# Designing a minibinder for the protease Prp

The target is the ribosomal processing cysteine protease Prp from Lachnospiraceae.

Target sequence: MIRVTVLKDQNLYREFSCIGHAGFDEYGQDIVCAAVSMLVINTINSISSFTKDAISVSSNEEEGRIVCQLPESYSDGCKLLIDSMLLGIREVSEQYGPEFITLTIKEV

Starting binder sequence: MKKMYLRALDSLIRHFSRSDKPEDQELVKLLKRFRERYENASEEEAKEMERKIQAIALIAFFGGEGGVAAAIAILTA

Modelled complex:
């Protein structure tokens, strides 16, 4: 299973994170995990390549977690890239259900 | 970040290893060789390989029956 969490303050993204568990027995969980994690990483790379926004990226190898923290303010391009990522994640979540992927948006 | 790419490769290998289809078995062999090369790659070599990992993971997932053939093509180019 892969979990995507987004922290929002009103209408501003503060953080998004992705964590996947290895060694699943359910057919399809591994490929969903690989695809979603690469979508998240591609979004991080796109923000870095196309915008000047100062994002902070960290990872934890034991958890298989990647975390992207946003600056206090960020460009319209950064917002668009995050919205695009979330559109794709929502579509996968709707197709495969919570045993494969969850998307949680928290107000902070 | 290298460890996240290694995890993606391991997930792909695990997924296709469950299949007895000859094409999927060929993909697994290529992925295992690629994983070894990537793990040992310099930082500069690794960046080019990381683009391939992203492409392979996405096309294997979204590409349907043609996705495995496309992933093999990426790995053998």
């Amino acid at each position: 299973m892969i979990r995507v969490t987004v922290l929002k303050d009103q209408n501003l993204y503060r953080e998004f994170s992705c964590i996947g568990h290895a060694g699943f027995d359910e057919y399809g969980q591994d490929i969903v995990c690989a695809a979603v994690s690469m979508l998240v990483i591609n979004t991080i790379n796109s923000i870095s390549s196309f915008t000047k926004d100062a994002i902070s990226v960290s990872s934890n190898e034991e958890e298989g977690r990647i975390v992207c923290q946003l600056p206090e303010s960020y460009s319209d391009g950064c917002k668009l890239l995050i919205d695009s990522m979330l559109l794709g994640i929502r579509e996968v979540s709707e197709q495969y259900g919570p045993e494969f992927i969850t998307l949680t948006i928290k107000e902070v | 970040m290298k460890k996240m790419y290694l995890r993606a490769l391991d997930s792909l290998i695990r997924h296709f290893s469950r299949s007895d289809k000859p094409e999927d078995q060929e993909l697994v062999k290529l992925l295992k060789r690629f994983r070894e090369r990537y793990e040992n790659a310099s930082e500069e070599e690794a960046k080019e390989m990381e683009r391939k990992i992203q492409a392979i993971a996405l096309i294997a997932f979204f590409g349907g029956e043609g996705g495995v053939a496309a992933a093999i093509a990426i790995l053998t180019a």

None of these binders has been made or tested, so every structure and binding effect below is a prediction.

1. What does Ile53→Met do to the starting design, our first template? Predicted binding is weaker. Ile53, in the binder's third helix, only grazes the target's Met38, yet the methionine mutant cannot be placed on the target with confidence. So faint a contact does not explain the result. The template, always the best design so far, stays as it is.

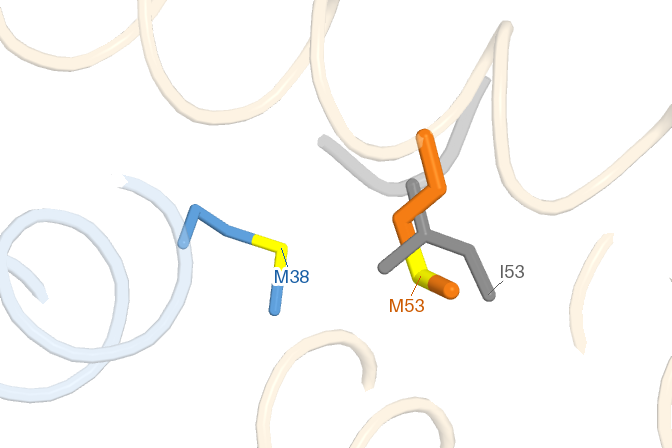
Ile53→Met near the target's Met38, with the old side chain in gray, the new one in orange and target residues in blue. Throughout, dashed lines are the polar contacts of just the one model drawn; the description keeps to bonds found in a majority of the models.

2. How does Leu58→Met fare, further along that helix? The calculation disfavors it. Leu58 rests against Ala35 and Met38 on a target helix, while the mutant has no reliable bound structure. Methionine is also hydrophobic, but its longer, more flexible chain may fit this surface less snugly than branched leucine.

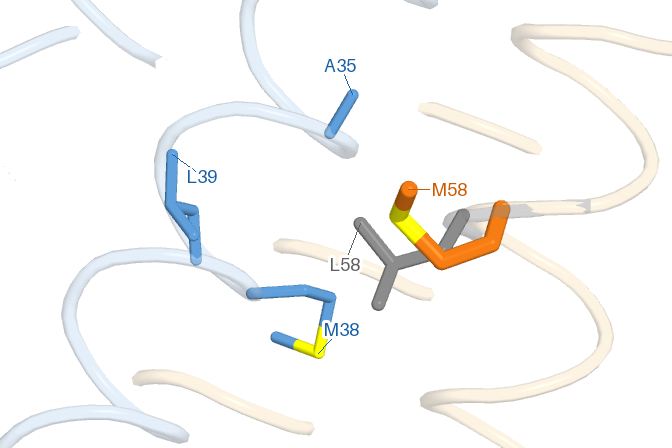
Leu58→Met with the target's Ala35, Met38 and Leu39.

3. What follows from His15→Arg in the binder's first helix? It is predicted to destabilize the complex. His15 lies against the target's Tyr27 and Ile31, and with arginine the binding arrangement becomes uncertain. A compact ring plausibly suits these aromatic and aliphatic neighbors better than a long, charged chain.

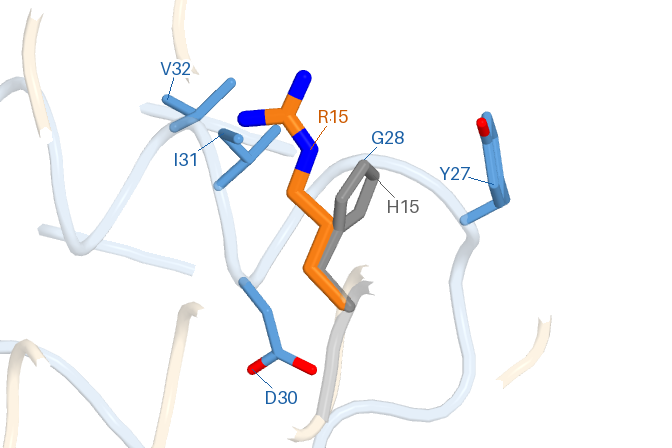
His15→Arg, laid onto the template's pose, with the target's Tyr27, Asp30 and Ile31.

4. What is the effect of Ala8→Ile, also in the first helix? The result is a predicted loss. The methyl group of Ala8 touches the target's Met38, and no dependable complex emerges with isoleucine. There may be too little room between the helices for a larger side chain.

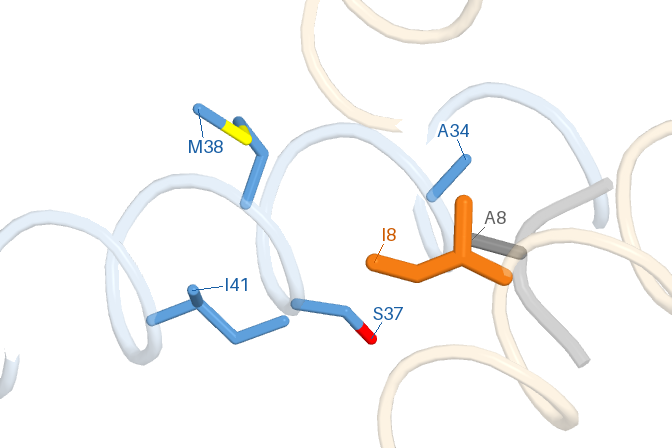
Ala8→Ile with the target's Ala34, Ser37, Met38 and Ile41.

5. What happens with Arg18→Lys? Predicted binding is about the same. Arg18 hydrogen-bonds to the backbone of the target's Asp25 and leans on Tyr27, whereas lysine merely brushes Asp25 and Asp30. The arginine's contacts seem to matter little, or the retained positive charge may suffice beside this acidic loop. The template keeps Arg18.

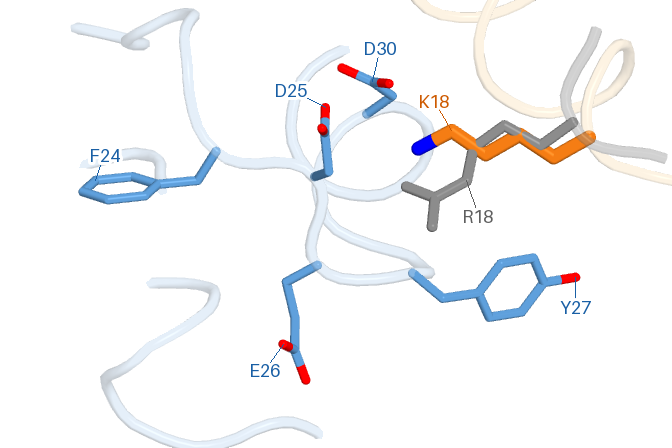
Arg18→Lys with the target's Asp25, Tyr27 and Asp30.

6. How does the pair Lys3→Phe/Gln54→Glu compare with the template? Predicted binding is stronger. Lys3 touches only the target's Glu61, while Phe3 spreads across Ser59, Asn60, Glu61 and Gly64, around the end of a strand. Glu54 keeps the glutamine's contact with Met38 and accepts a hydrogen bond from the target's Asn45. The binder's Arg7 also gains contact with the target's Gly20 and a hydrogen bond to the Gly64 backbone. Either mutation could be responsible, and both enter the new template.

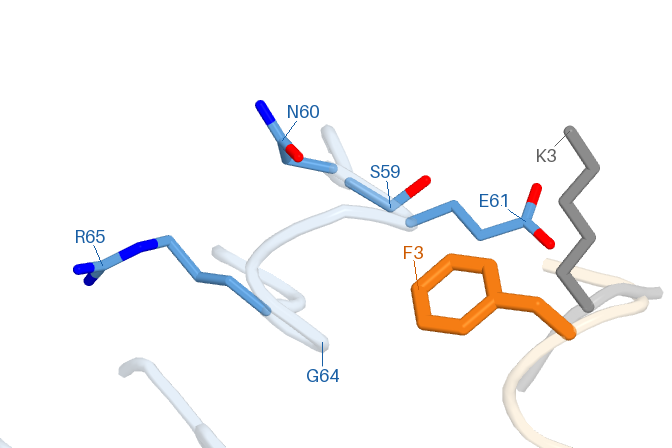
Lys3→Phe with the target's Ser59, Asn60, Glu61 and Gly64.

7. What comes of Phe62→Leu in the third helix? It is predicted to diminish binding. Phe62 reaches the target's Val92, but leucine makes no lasting contact with the target. The binder's Leu12 and Phe16 also lose touch with the target's Ala34 and Ile31, respectively, although its Ala60 now meets Ile31. The ring's reach probably helps seat the binder.

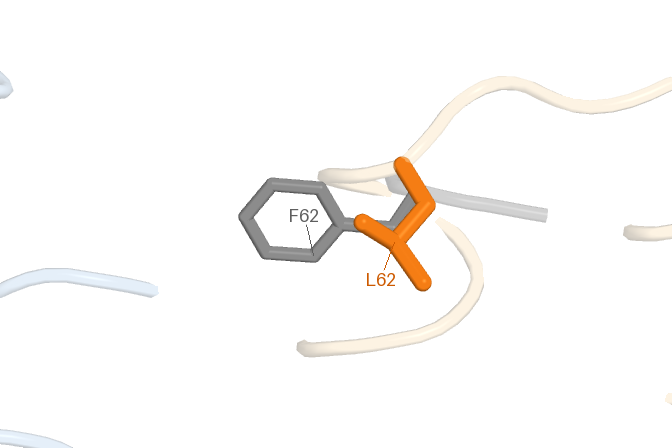
Phe62→Leu, with the template laid onto the mutant's pose and no target residue near enough to draw.

8. And Phe61→Val, one position earlier? Predicted binding is weaker. Phe61 nestles among the target's Ile31, Val32, Ala35, Val92 and Tyr96, a largely hydrophobic patch spanning two helices. Valine retains only Ile31 and Ala35, so it appears too short to cover the patch.

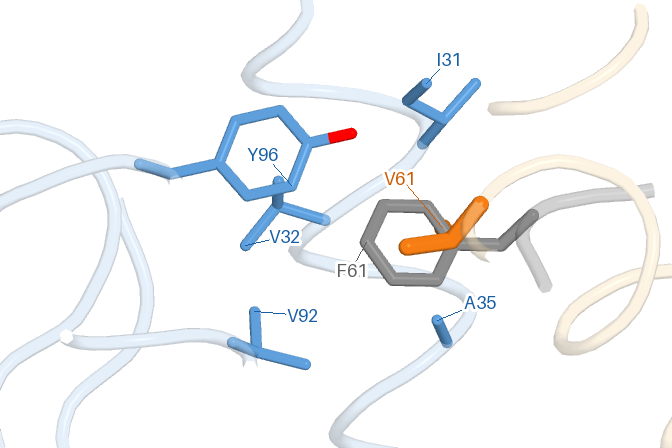
Phe61→Val with the target's Ile31, Val32, Ala35, Val92 and Tyr96.

9. What does Ser11→Ile do in the first helix? This mutant is disfavored by the calculation. Ser11 touches the target's Asp30, and isoleucine adds Ala22 and Ala34. Elsewhere, the binder's Tyr5 and Glu54 gain hydrogen bonds, but Arg7 loses its bond to the target's Gly64 and Phe16 parts from Ile31. A nonpolar, β-branched side chain may sit poorly beside the Asp30 carboxylate, despite touching more of the target.

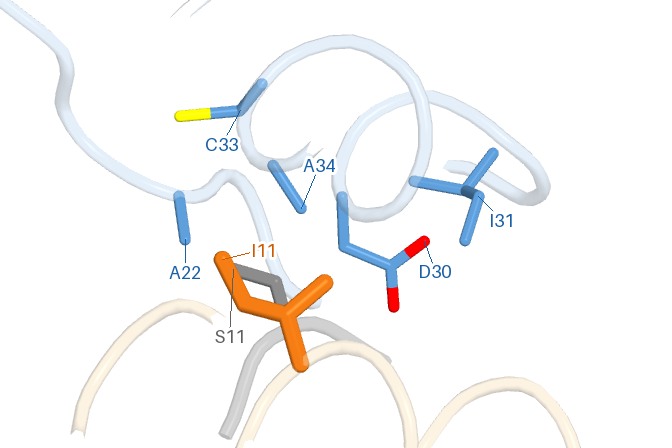
Ser11→Ile with the target's Ala22, Asp30 and Ala34.

10. How does Leu12→Ile/Phe61→Trp turn out? It brings a large predicted loss. In the template, Leu12 contacts the target's Ala34 and Phe61 covers the patch from Ile31 to Tyr96. The mutant has no trustworthy pose. Tryptophan may be too bulky for that patch, or isoleucine's branching may disturb the first helix, but this pair cannot separate the two.

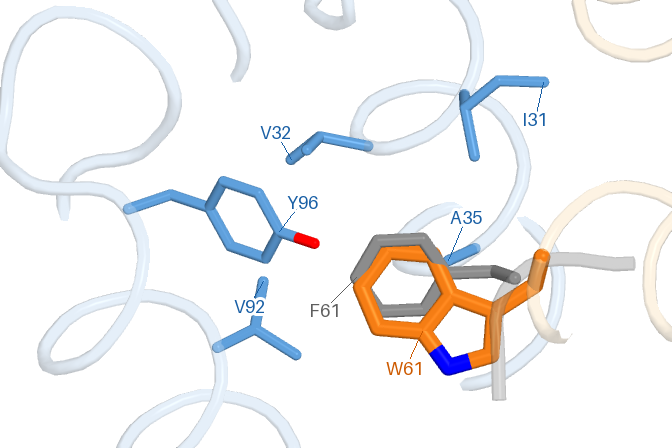
Phe61→Trp with the target's Ile31, Val32, Ala35, Val92 and Tyr96.

11. What about Glu54→Asp/Leu58→Phe? Predicted binding is much weaker. Glu54 touches the target's Met38 and hydrogen-bonds to Asn45, while Leu58 now lies against Ala35 and Leu39. Where the mutant would sit is unclear. Aspartate may fall short of Asn45, and phenylalanine may crowd the target helix. Neither is tested alone.

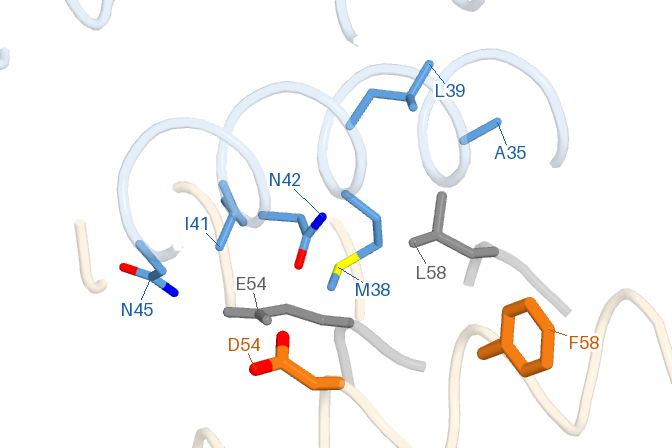
Glu54→Asp/Leu58→Phe with the target's Ala35, Met38, Leu39 and Asn45.

12. What results from Ala8→Met? It is predicted to destabilize the complex severely. Ala8 sits against the target's Ala34 and Met38 in this template, and the mutant yields no convincing complex. Methionine is flexible and unbranched, so its sharing isoleucine's fate points to size as the likely problem.

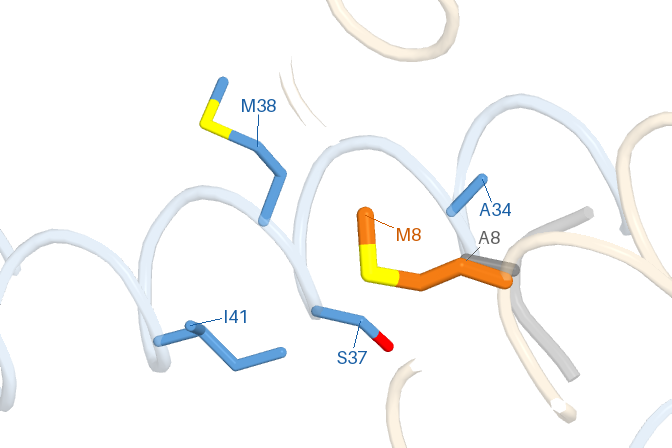
Ala8→Met with the target's Ala34, Ser37, Met38 and Ile41.

13. Where does Met4→Arg/Arg18→Lys lead? The calculation strongly disfavors it. Met4 lies on the target's Ile41 and Ile66, and Arg18 on Tyr27, but the mutant's placement is unresolved. Since Arg18→Lys alone changed little on the starting design, the likelier cause is the charge that Arg4 brings to those hydrophobic isoleucines.

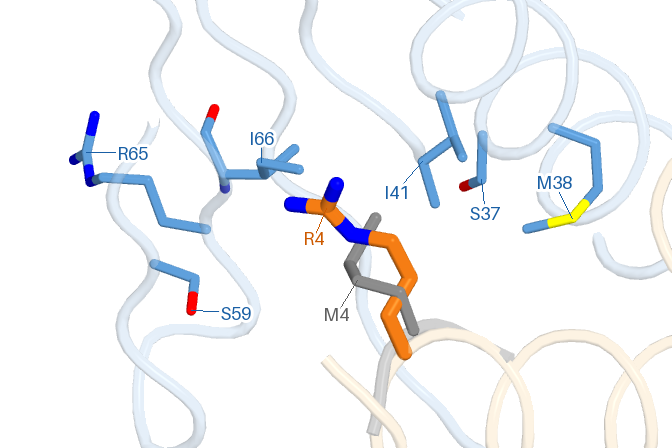
Met4→Arg, laid onto the template's pose, with the target's Met38, Ile41 and Ile66.

14. What is the effect of Ser11→Pro? It is predicted to diminish binding sharply. Serine touches the target's Asp30, while the proline mutant gives no credible bound model. Proline lacks the backbone NH needed within a helix, so it probably distorts a stretch that carries much of the interface.

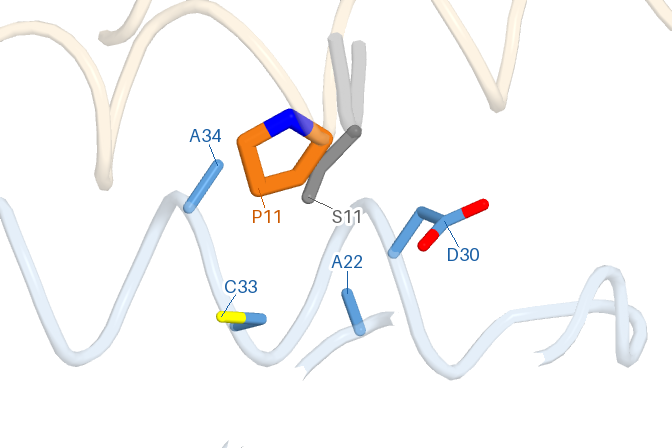
Ser11→Pro with the target's Ala22, Asp30, Cys33 and Ala34.

15. How does Ser11→His fare at the same position? It brings a large predicted gain. Where serine simply touches the target's Asp30, histidine hydrogen-bonds to it and also packs against Ala22, Phe24 and Cys33. The binder's Glu54 meanwhile trades its Met38 contact for packing and a hydrogen bond with the target's Asn42. Imidazole seems to suit this site because it both fills space and gives the aspartate a polar partner, which isoleucine cannot do. This mutant becomes the template.

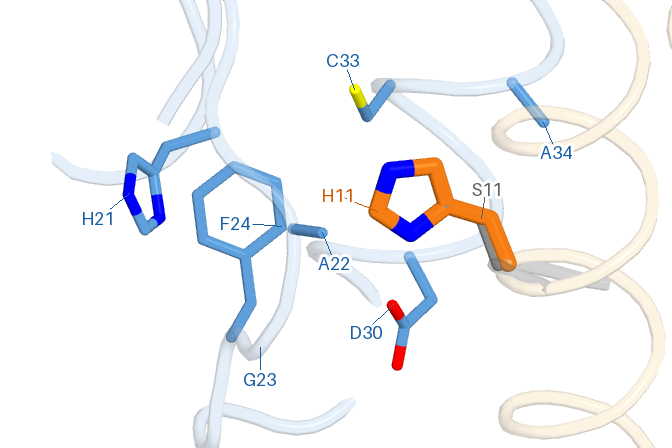
Ser11→His with the target's Ala22, Phe24, Asp30 and Cys33.

16. What does Phe3→Arg do? Predicted binding is weaker. Phe3 covers the target's Ser59, Asn60, Glu61 and Gly64, whereas Arg3 keeps only Glu61, with a backbone hydrogen bond. The binder's Arg7 leaves the target's Gly20 and switches its hydrogen bond from Gly64 to Glu61, and His11 loses contact with Ala22. A flat ring seems more useful here than a positive charge, even beside a glutamate, which hints that Phe3 contributed in mutant 6.

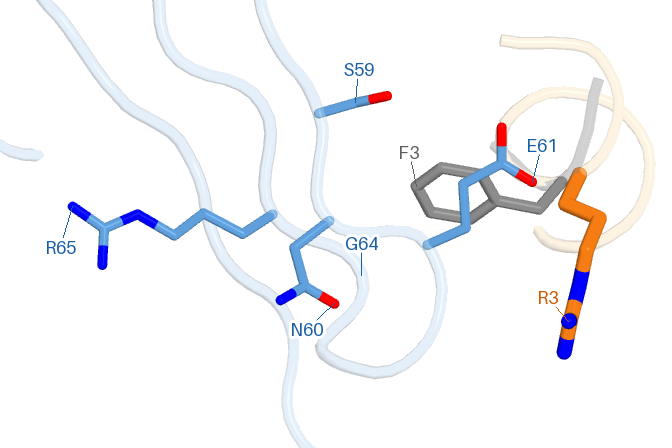
Phe3→Arg with the target's Ser59, Asn60, Glu61 and Gly64.

17. What follows from Met4→Phe? It is predicted to boost binding. Phenylalanine keeps methionine's contacts with the target's Ile41 and Ile66 and extends to Ser59, Gly64 and Arg65, while the neighboring Phe3 gives up Ser59 and Asn60. The broad hydrophobic ring probably fills the space between the target's helix and strands more completely. Phe4 is carried into the template.

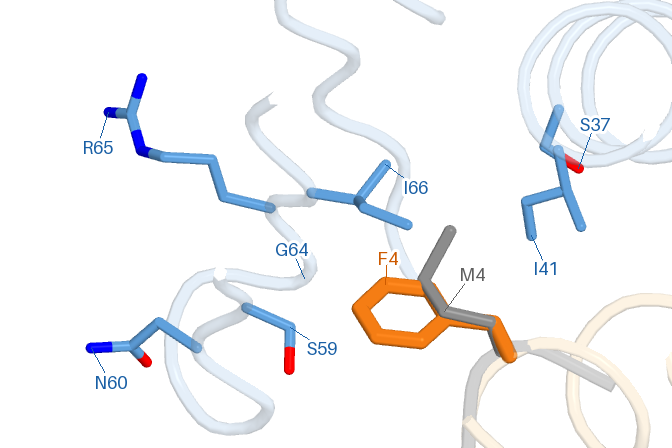
Met4→Phe with the target's Ile41, Ser59, Gly64, Arg65 and Ile66.

18. How does Ala8→Ile behave on this template? Predicted binding is far weaker. Ala8 still meets the target's Met38, and isoleucine again leaves the binder without a reliable pose. The mutations adopted around it do not appear to have made any extra room.

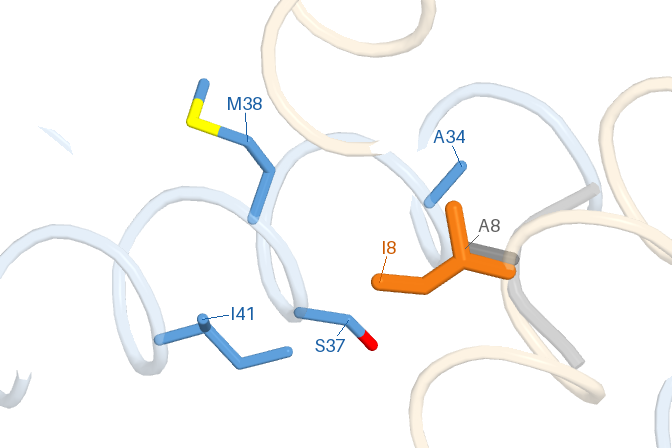
Ala8→Ile on the current template, with the target's Ala34, Ser37, Met38 and Ile41.

The best design is mutant 17, which carries Lys3→Phe/Met4→Phe/Ser11→His/Gln54→Glu. Its interface is modeled with confidence, and its predicted binding is much stronger than that of the starting design.

Final binder sequence: MKFFYLRALDHLIRHFSRSDKPEDQELVKLLKRFRERYENASEEEAKEMERKIEAIALIAFFGGEGGVAAAIAILTA

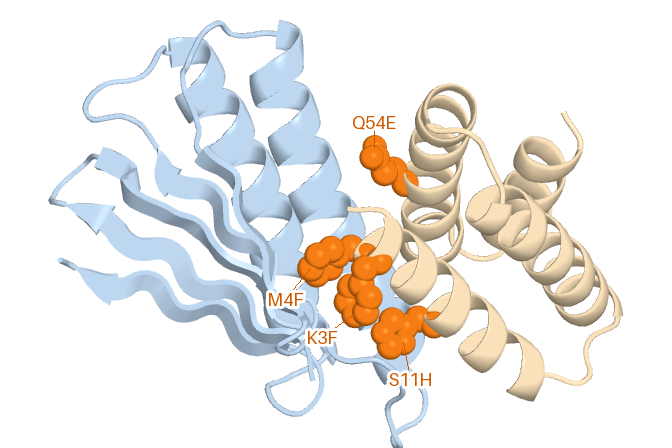
The final complex, with the target in pale blue, the binder in pale orange and the side chains that differ from the start as orange spheres.

What does Prp want from a binder? The predictions favor two helices lying along the target's helix from Asp30 to Asn45, with well-fitted rings at either end. On the binder's first helix, they favor phenylalanine at position 3, beside the target's Glu61, and at position 4, over Ile41 and Ile66. Position 8 does best as a small alanine against Met38. Histidine is preferred at position 11, where it packs and hydrogen-bonds at Asp30, and at position 15, against Tyr27 and Ile31. The binder's Arg7 bonds to the target's backbone and its Arg14 forms a salt bridge with Asp30, though neither is varied here.

On the third helix, the predictions favor keeping Ile53, Leu58 against the target's Leu39, Phe61 in the patch from Ile31 to Tyr96, and Phe62 against Val92. Glu54 hydrogen-bonds to the target's Asn42 and Asn45, but its own benefit is never isolated.

The calculations argue against bulk at binder position 8, isoleucine or proline at 11, methionine at 53 or 58, smaller aliphatic side chains at 61 or 62, and arginine at 3, 15 and probably 4. Throughout, they favor side chains that match both the available space and the polarity of the target surface.